Biochemist: This site on the RNA-binding protein Lin-28 homolog B mixes exposed aromatic rings with loops rich in arginine and lysine. How does an antibody Fv accommodate both?

The target is: VLILSTAFFYVVCTCDEEPFEPILAGSGYCKWFNVRMGFGFISMTSSEGKPVDPPLDVFVHQSKLVMEGFRSLREGEQVEFTFKRSSKGLESLRVTGPGGGPCSGSDRRPKGKAPPLKHHFKGIIDHH

The starting Fv, numbered sequentially along each chain, is: VH: EVQLQESGPSLVKPSQTLSLTCSVTGDSWISALLSWIRKFPGNKLEYMGYIVYNDDTDYHPSLKSRISITRDTSKNQHYLQLSSVTTEDTATYYCANLQPDYWGEGTLVTVSA VL: DIVLTQSPATLSVTPGDSVSLSCRASQSVDDDLHWYQQKSHESPRLLIKYADIRMSGIPSRFSGSGSGTDFTLSINSVETEDFGMYFCQQDDEDHLTFGGGTKLEIK

Co-folded model of the target and the binder:
Amino acid sequence: VLILSTAFFYVVCTCDEEPFEPILAGSGYCKWFNVRMGFGFISMTSSEGKPVDPPLDVFVHQSKLVMEGFRSLREGEQVEFTFKRSSKGLESLRVTGPGGGPCSGSDRRPKGKAPPLKHHFKGIIDHH
Amino acid sequence: EVQLQESGPSLVKPSQTLSLTCSVTGDSWISALLSWIRKFPGNKLEYMGYIVYNDDTDYHPSLKSRISITRDTSKNQHYLQLSSVTTEDTATYYCANLQPDYWGEGTLVTVSA
Amino acid sequence: DIVLTQSPATLSVTPGDSVSLSCRASQSVDDDLHWYQQKSHESPRLLIKYADIRMSGIPSRFSGSGSGTDFTLSINSVETEDFGMYFCQQDDEDHLTFGGGTKLEIK
């Protein structure tokens, strides 16, 4: 009974729904952020209220940063975020400063006209 | 600890394609942005191009018609292909992540008939 | 492309001398100018980022200055381990470029 119920439940969930990727909450600090490319990584030190040791890397794209003006992170900046697992690893979905306030960001500003990630920015912003 | 290591042939004939591999160990995020740089016999450095996590690339205009940078995330490897080589392509080739500052050991490639 | 012109091409000095290496950009790169050292049979090593920020572990005798188009790497009291090649590099624009290098050698 238990085995059949569990097997039936898994089959129904797998067949009727796409693979489940839960959205989780985390906190940590900016490991590095390339302002020209518009992406970087967060070192997550806490997930769902529990310590993460050693820290896990979480990908962050500038389009997920909650802040006014130019979106970037400063190395070492404390952040809180939501994330999920993707095929390339952990990926942030919404990133704020402590307490849900805006990110601080980097003082650096990119120059030049053709950052290599333009199509990626459009795709991420427009189709999610 | 992060390590980058170039591998491939040390001798290539003119008009052929030069193919190199950069193997990355240590931290998977270092593979999110990788550059290829070469040093000519006269100690001149040339930035060749990069590839980012979503497979977007940017190539130096002088090489754009001959260069291809690709990667295989399952192997944590990056690849450089430079077609139609001449003796002027003789150089030491590096893969590097310039943020943070990590460089491979470099591999000398000689283009000679 | 932004051309970085380094001078002199070769600088011959005695240990203990203080020296300045020049890098001039063909157009402003603000402070997006970095300095690398490369000793024989080694890979390049970043010394100074963003014109004047010394990397961790780099001796204080190295310092950088300048902005815009004119940049200087200073070495106060050269030591024997300092001989080698020095390159400036900019990443202000697409297609990062390196300077032609300055060879620092013993007189």
């Amino acid at each position: 009974v238990l085995i059949l119920s569990t097997a039936f439940f898994y089959v129904v969930c797998t067949c009727d729904e796409e693979p489940f990727e839960p959205i989780l909450a985390g906190s940590g600090y900016c490991k590095w952020f390339n302002v020209r490319m518009g992406f970087g990584f967060i070192s997550m030190t806490s997930s769902e209220g529990k310590p993460v040791d050693p820290p896990l890397d979480v990908f962050v794209h500038q389009s997920k940063l909650v802040m006014e003006g130019f979106r970037s992170l400063r190395e070492g900046e404390q952040v809180e975020f939501t994330f999920k697992r993707s095929s390339k690893g952990l990926e942030s979905l919404r990133v704020t400063g402590p307490g849900g306030g805006p990110c601080s960001g980097s003082d650096r500003r990119p120059k030049g006209k053709a950052p290599p990630l333009k199509h990626h920015f459009k795709g991420i912003i427009d189709h999610h | 600890e992060v390590q980058l290591q170039e591998s491939g042939p040390s001798l290539v004939k003119p008009s052929q394609t030069l193919s190199l591999t950069c193997s990355v160990t240590g931290d998977s995020w270092i593979s999110a942005l990788l550059s290829w740089i070469r040093k000519f016999p006269g100690n001149k450095l040339e930035y060749m191009g990069y590839i980012v996590y979503n497979d977007d690339t940017d190539y130096h205009p002088s090489l754009k018609s001959r260069i291809s940078i690709t990667r295989d995330t399952s192997k944590n490897q990056h690849y450089l292909q430079l077609s139609s080589v001449t003796t002027e392509d003789t150089a030491t080739y590096y893969c590097a992540n310039l943020q943070p500052d990590y460089w491979g050991e470099g591999t000398l490639v000689t283009v000679s008939a | 492309d932004i051309v970085l012109t380094q001078s002199p091409a070769t600088l011959s000095v005695t240990p203990g001398d203080s020296v300045s290496l020049s890098c001039r950009a063909s157009q402003s790169v603000d402070d997006d100018l970095h300095w690398y050292q490369q000793k024989s049979h080694e890979s390049p090593r970043l010394l100074i980022k963003y014109a004047d920020i010394r990397m961790s572990g780099i001796p204080s005798r190295f310092s950088g200055s300048g902005s815009g188009t004119d940049f200087t790497l200073s070495i106060n009291s050269v030591e024997t381990e300092d001989f080698g090649m020095y390159f400036c590099q900019q990443d202000d624009e697409d297609h990062l470029t390196f300077g032609g290098g300055t060879k620092l050698e013993i007189k």

Structural biologist: None of these binders has been made or assayed, so structures and outcomes alike are predictions.

Biochemist: Is heavy-chain Tyr53Asn/Asp56Gln with light-chain Asp94Asn an upgrade?

Structural biologist: No, it's a large predicted downgrade. Heavy-chain Tyr53 originally rests against target Phe39 and Phe59, and heavy-chain Asp56 against target Leu117. Losing the ring may matter, but the mutant cannot be placed reliably.

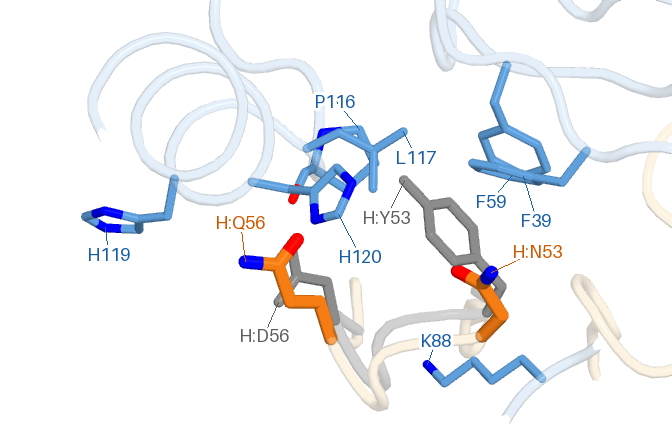
Heavy-chain Tyr53Asn/Asp56Gln overlaid on the earlier pose, with old side chains gray, new ones orange, and target residues, including Phe39 and Phe59, blue. Each close-up shows one of several predicted models, with close polar atoms joined by dashes; the text counts only contacts that most of the models share.

Biochemist: Does heavy-chain Ser28Gly/Ala32Tyr with light-chain Asp92Tyr improve or spoil binding?

Structural biologist: It improves predicted binding and becomes the baseline. Heavy-chain Ala32 reaches only target Phe41, whereas tyrosine also covers Phe39 and Phe59. Light-chain Tyr92 stays against target Lys111 and adds a backbone hydrogen bond to Arg36. Heavy-chain position 28 makes no lasting contact, so the added rings plausibly help by burying more surface.

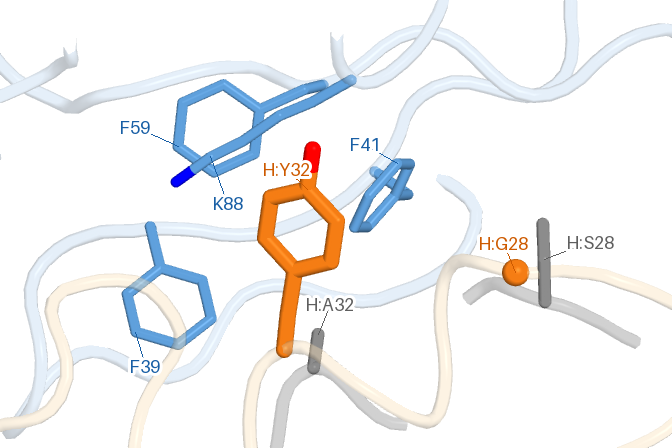
Heavy-chain Ala32Tyr/Ser28Gly with target Phe39, Phe41 and Phe59.

Biochemist: Would heavy-chain Val52Gln with light-chain Lys49Tyr/Asp91Trp disrupt binding?

Structural biologist: Yes, predicted binding is severely disrupted. Light-chain Lys49's salt bridge to target Glu75 disappears, while heavy-chain position 52 still touches target Met37. Light-chain Trp91 meets target Arg36 and Met37, and the binder shifts. Lost charge pairing or added bulk could be responsible.

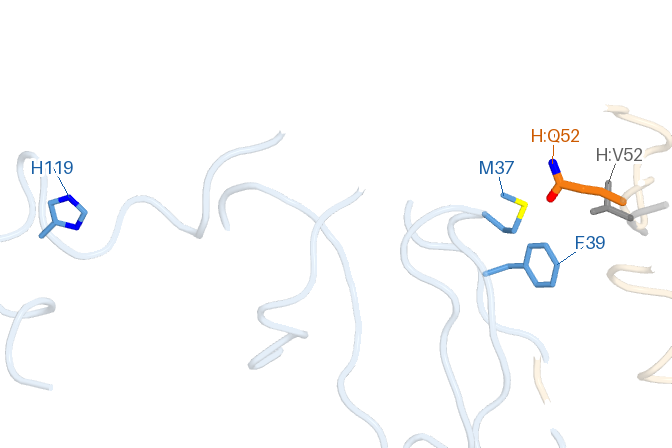
Heavy-chain Val52Gln with target Met37 and Phe39.

Biochemist: Would heavy-chain Trp29Arg/Asp56Glu with light-chain Asp30Glu make the binder better?

Structural biologist: Probably not; it models worse. Heavy-chain Trp29 lies against target Lys31, Trp32, Phe41 and Asp57, whereas arginine only grazes Asp57. A salt bridge from light-chain Glu30 to target Lys111 apparently cannot compensate.

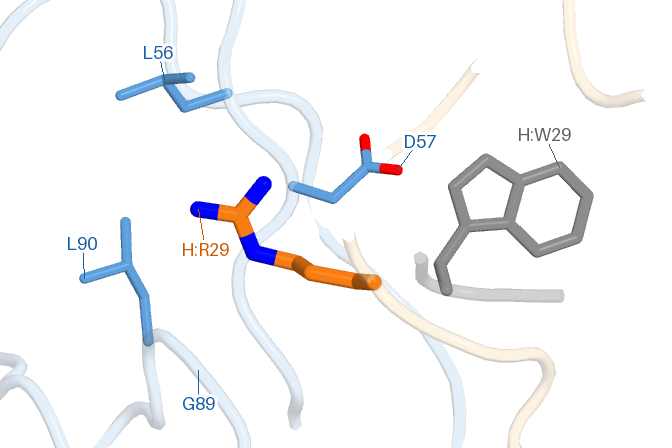
Heavy-chain Trp29Arg with target Asp57 and Leu90, the old binder overlaid on the new pose.

Biochemist: Evaluate the effect of heavy-chain Trp29Ser/Asn54Asp/Thr57Leu on affinity.

Structural biologist: Predicted affinity is about the same, so the baseline stays. Heavy-chain Ser29 hydrogen-bonds to target Lys31 and Trp32 and still touches Phe41, perhaps making up for the missing ring. The other two new residues make no stable contact.

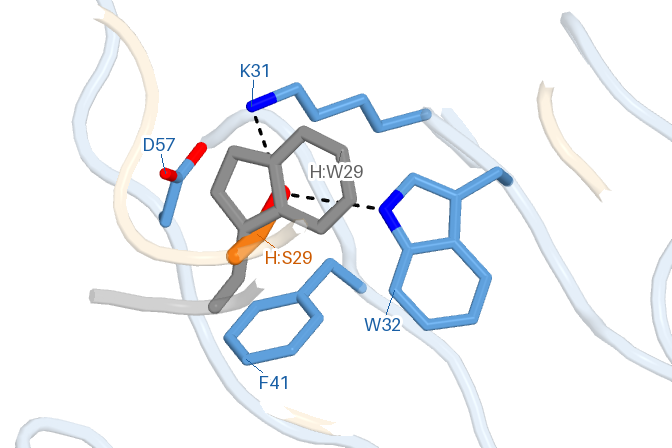
Heavy-chain Trp29Ser with target Lys31, Trp32 and Phe41.

Biochemist: Is heavy-chain Trp29Tyr/Asn54Tyr with light-chain His95Asp an upgrade?

Structural biologist: No, it's a predicted downgrade. Heavy-chain Tyr29 hydrogen-bonds to target Lys31 but gives up Trp32 and Phe41. Heavy-chain Tyr54 finds target Phe121, yet the binder moves and heavy-chain Tyr53 leaves target Phe39. Poorer coverage of the aromatic patch may explain it.

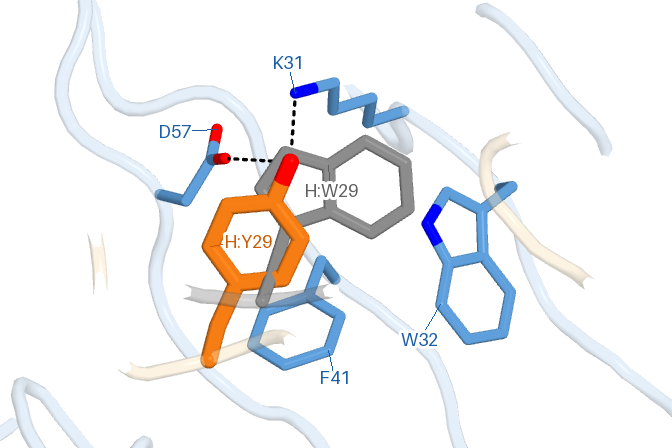
Heavy-chain Trp29Tyr with target Lys31, Trp32 and Asp57.

Biochemist: Does heavy-chain Asn54Arg/Asp58Glu with light-chain Tyr50Trp improve or spoil binding?

Structural biologist: It's predicted to spoil it. Heavy-chain Arg54 and Glu58 scarcely engage, and either light-chain ring lies against target Arg108. Heavy-chain Trp29 loses target Lys31, but the contacts offer no clear explanation.

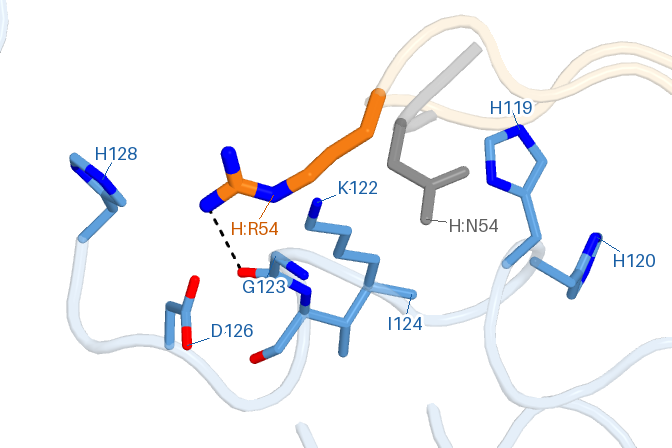
Heavy-chain Asn54Arg with target His119, His120 and Lys122.

Biochemist: Would light-chain Asp32Phe/Ile53Leu/Asp94Leu disrupt binding?

Structural biologist: No, it enhances predicted binding and becomes the baseline. Light-chain position 32 trades salt bridges with target Arg108 and Lys111 for packing against Val35, Arg108, Arg109 and Pro110. Light-chain position 94 likewise trades its bridge to target Arg36 for packing against Arg36 and Met37, while light-chain Leu53 hardly engages. Exposed salt bridges compete with water, so covering the arginines' hydrocarbon stems may be worth more.

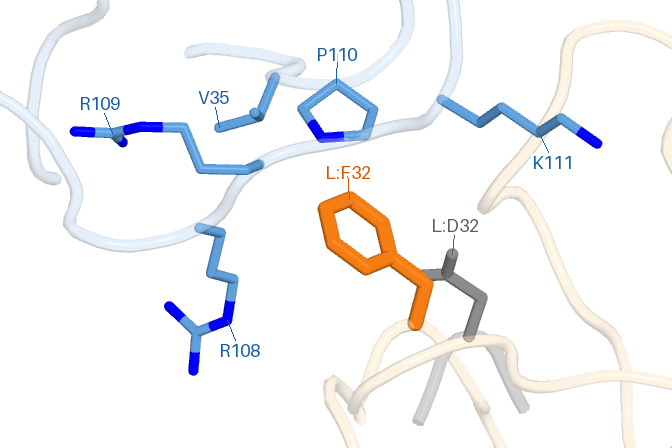
Light-chain Asp32Phe with target Val35, Arg108, Arg109 and Pro110.

Biochemist: Would heavy-chain Leu33Phe/Gln99Asn with light-chain Asp31Tyr make the binder better?

Structural biologist: Probably not; it models far worse. Heavy-chain Phe33 takes over target Phe39 and Phe59 from heavy-chain Tyr32 as the pose changes. Heavy-chain Gln99's backbone hydrogen bond to target Asn34 goes, as does light-chain Asp31's salt bridge to target Arg108. This mutant alone cannot separate those effects.

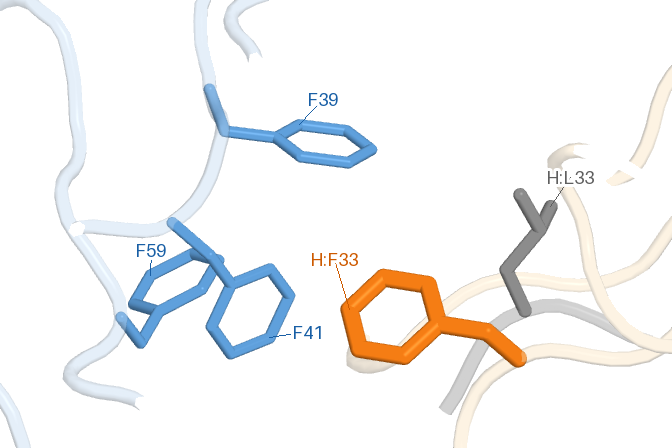
Heavy-chain Leu33Phe with target Phe39, Phe41 and Phe59, the old binder overlaid on the new pose.

Biochemist: Evaluate heavy-chain Asp27Leu/Gln99Met with light-chain Phe32Leu.

Structural biologist: Predicted affinity decreases. The heavy-chain mutations forfeit a salt bridge to target Lys31 and the bond to Asn34, and the binder repositions. Light-chain Leu32 retains only target Arg108, suggesting that leucine covers this loop less well than a broad ring.

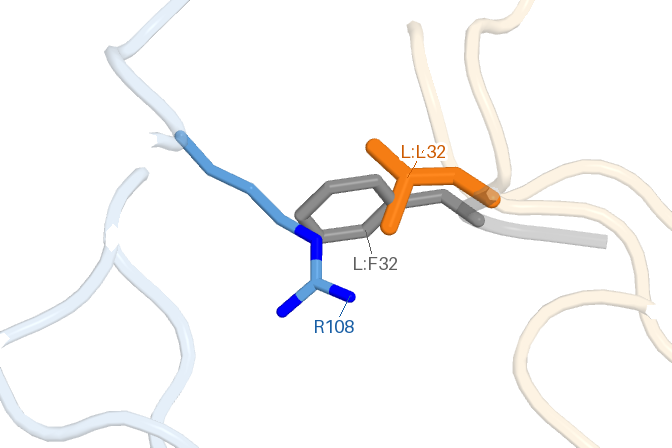
Light-chain Phe32Leu with target Arg108, the old binder overlaid on the new pose.

Biochemist: Is heavy-chain Tyr53Phe/Asn54His/Pro100Lys an upgrade?

Structural biologist: No, it's a steep predicted downgrade. Heavy-chain Tyr53 packs widely and hydrogen-bonds to target His61 and the Pro115 backbone; phenylalanine keeps only target Phe59. Heavy-chain Asn54's bond to the target Pro116 backbone also goes. These losses may outweigh heavy-chain Lys100's new salt bridge to target Glu75.

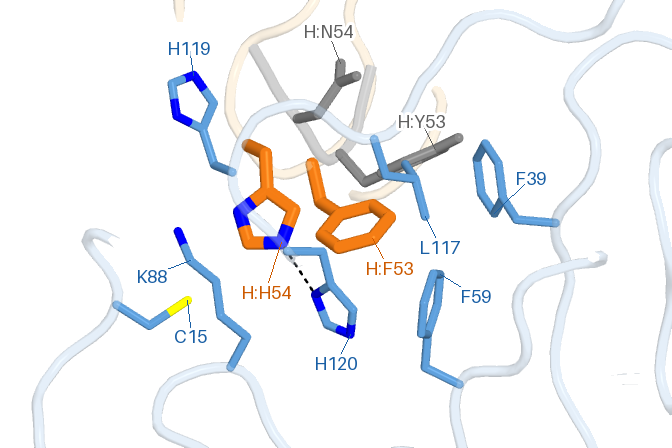
Heavy-chain Tyr53Phe/Asn54His with target Phe39, Phe59 and His120.

Biochemist: Does heavy-chain Asn54Asp/Asp55Gly with light-chain Tyr92Asp improve or spoil binding?

Structural biologist: It's expected to spoil it. Light-chain Asp92 gains a salt bridge to target Lys111 but loses tyrosine's contacts with Pro110 and Arg36. The pose shifts, and neither new heavy-chain residue engages. Charge pairing may be a poor substitute for the ring here.

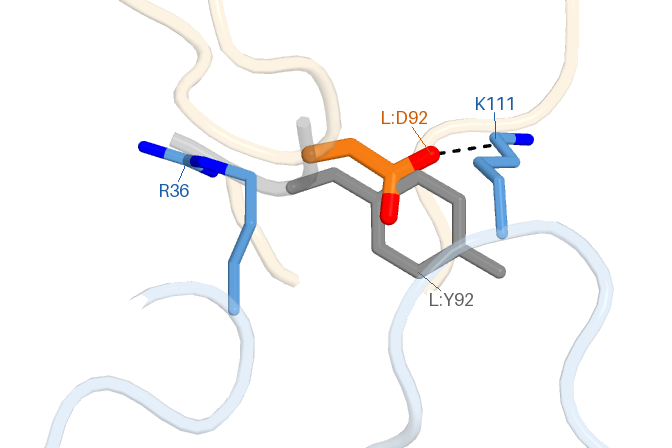
Light-chain Tyr92Asp with target Arg36 and Lys111, the old binder overlaid on the new pose.

Biochemist: Would heavy-chain Asn54Glu with light-chain Phe32Lys/Leu96Phe disrupt binding?

Structural biologist: Yes, modelled binding is badly disrupted. Light-chain Lys32 loses all of phenylalanine's packing, plausibly repelled by target Arg108 and Arg109. Heavy-chain Glu54 also disengages as the binder moves, although light-chain Phe96 settles against target Met37.

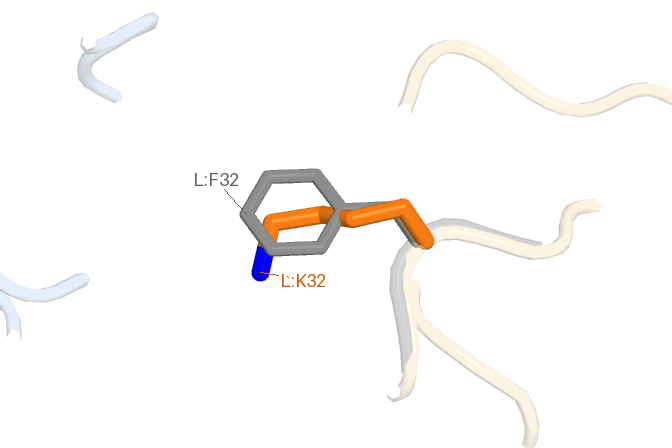
Light-chain Phe32Lys, the old binder overlaid on the new pose, with no target residue close enough to draw.

Biochemist: Would heavy-chain Leu33Phe/Val52Ile with light-chain Leu53Thr make the binder better?

Structural biologist: Probably, yes; it models better and becomes the baseline. Heavy-chain position 33 goes from touching target Met37 and Phe39 to spanning Phe39, Phe41 and Phe59. Heavy-chain position 52 moves from target Pro115 to Phe39, while light-chain Thr53 has no stable partner. In the shifted pose, heavy-chain Tyr32 cedes target Phe39 and Phe59, and heavy-chain Trp29 hydrogen-bonds to the target backbone at Lys88 and Leu90.

Heavy-chain Phe33 makes the same contacts in the much poorer mutant carrying heavy-chain Gln99Asn and light-chain Asp31Tyr, so the accompanying mutations seem decisive.

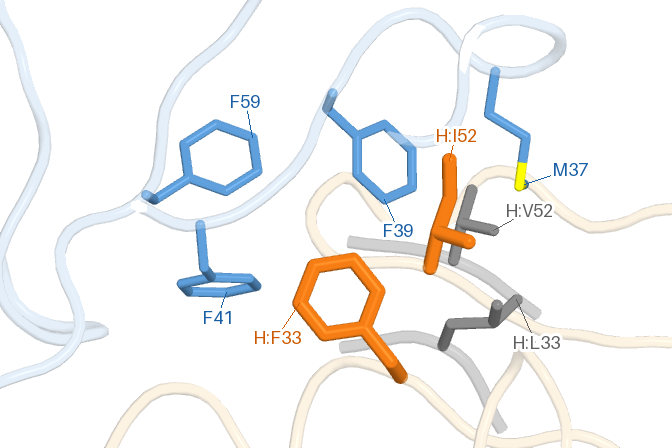
Heavy-chain Leu33Phe/Val52Ile with target Phe39, Phe41 and Phe59, the old binder overlaid on the new pose.

Biochemist: Which design is best overall?

Structural biologist: That one, predicted to bind far better than the start. It carries heavy-chain Ser28Gly/Ala32Tyr/Leu33Phe/Val52Ile and light-chain Asp32Phe/Ile53Thr/Asp92Tyr/Asp94Leu.

Its sequence is: VH: EVQLQESGPSLVKPSQTLSLTCSVTGDGWISYFLSWIRKFPGNKLEYMGYIIYNDDTDYHPSLKSRISITRDTSKNQHYLQLSSVTTEDTATYYCANLQPDYWGEGTLVTVSA VL: DIVLTQSPATLSVTPGDSVSLSCRASQSVDDFLHWYQQKSHESPRLLIKYADTRMSGIPSRFSGSGSGTDFTLSINSVETEDFGMYFCQQDYELHLTFGGGTKLEIK

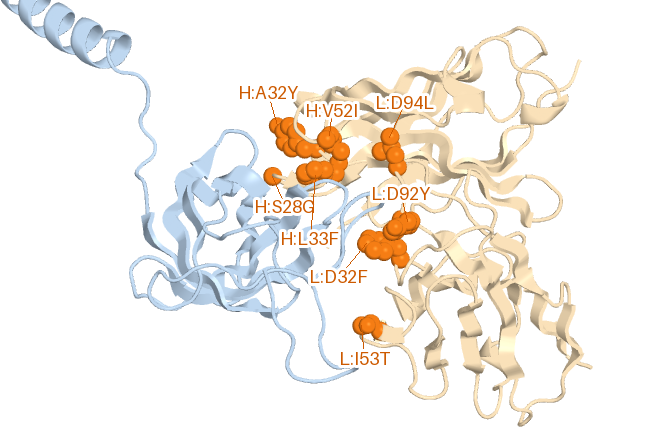
The final complex, target pale blue and binder pale orange, with side chains that differ from the start as orange spheres.

Biochemist: What does this target want from a binder?

Structural biologist: The predictions favor aromatic heavy-chain Trp29, Phe33 and Tyr53, supported by hydrophobic Ile52, over target Phe39, Phe41 and Phe59. They also favor light-chain rings at 32, 50 and 92 along target Arg108 to Lys111. Selected salt bridges remain, from light-chain Asp31, Lys49 and Glu93 to target Arg108, Glu75 and Lys111, respectively.

They disfavor mutants that replace heavy-chain Tyr53 or Gln99, remove light-chain Asp31 or Lys49, or put a charge at light-chain 32 or 92. Because the mutations come in groups, each single-position preference remains an inference.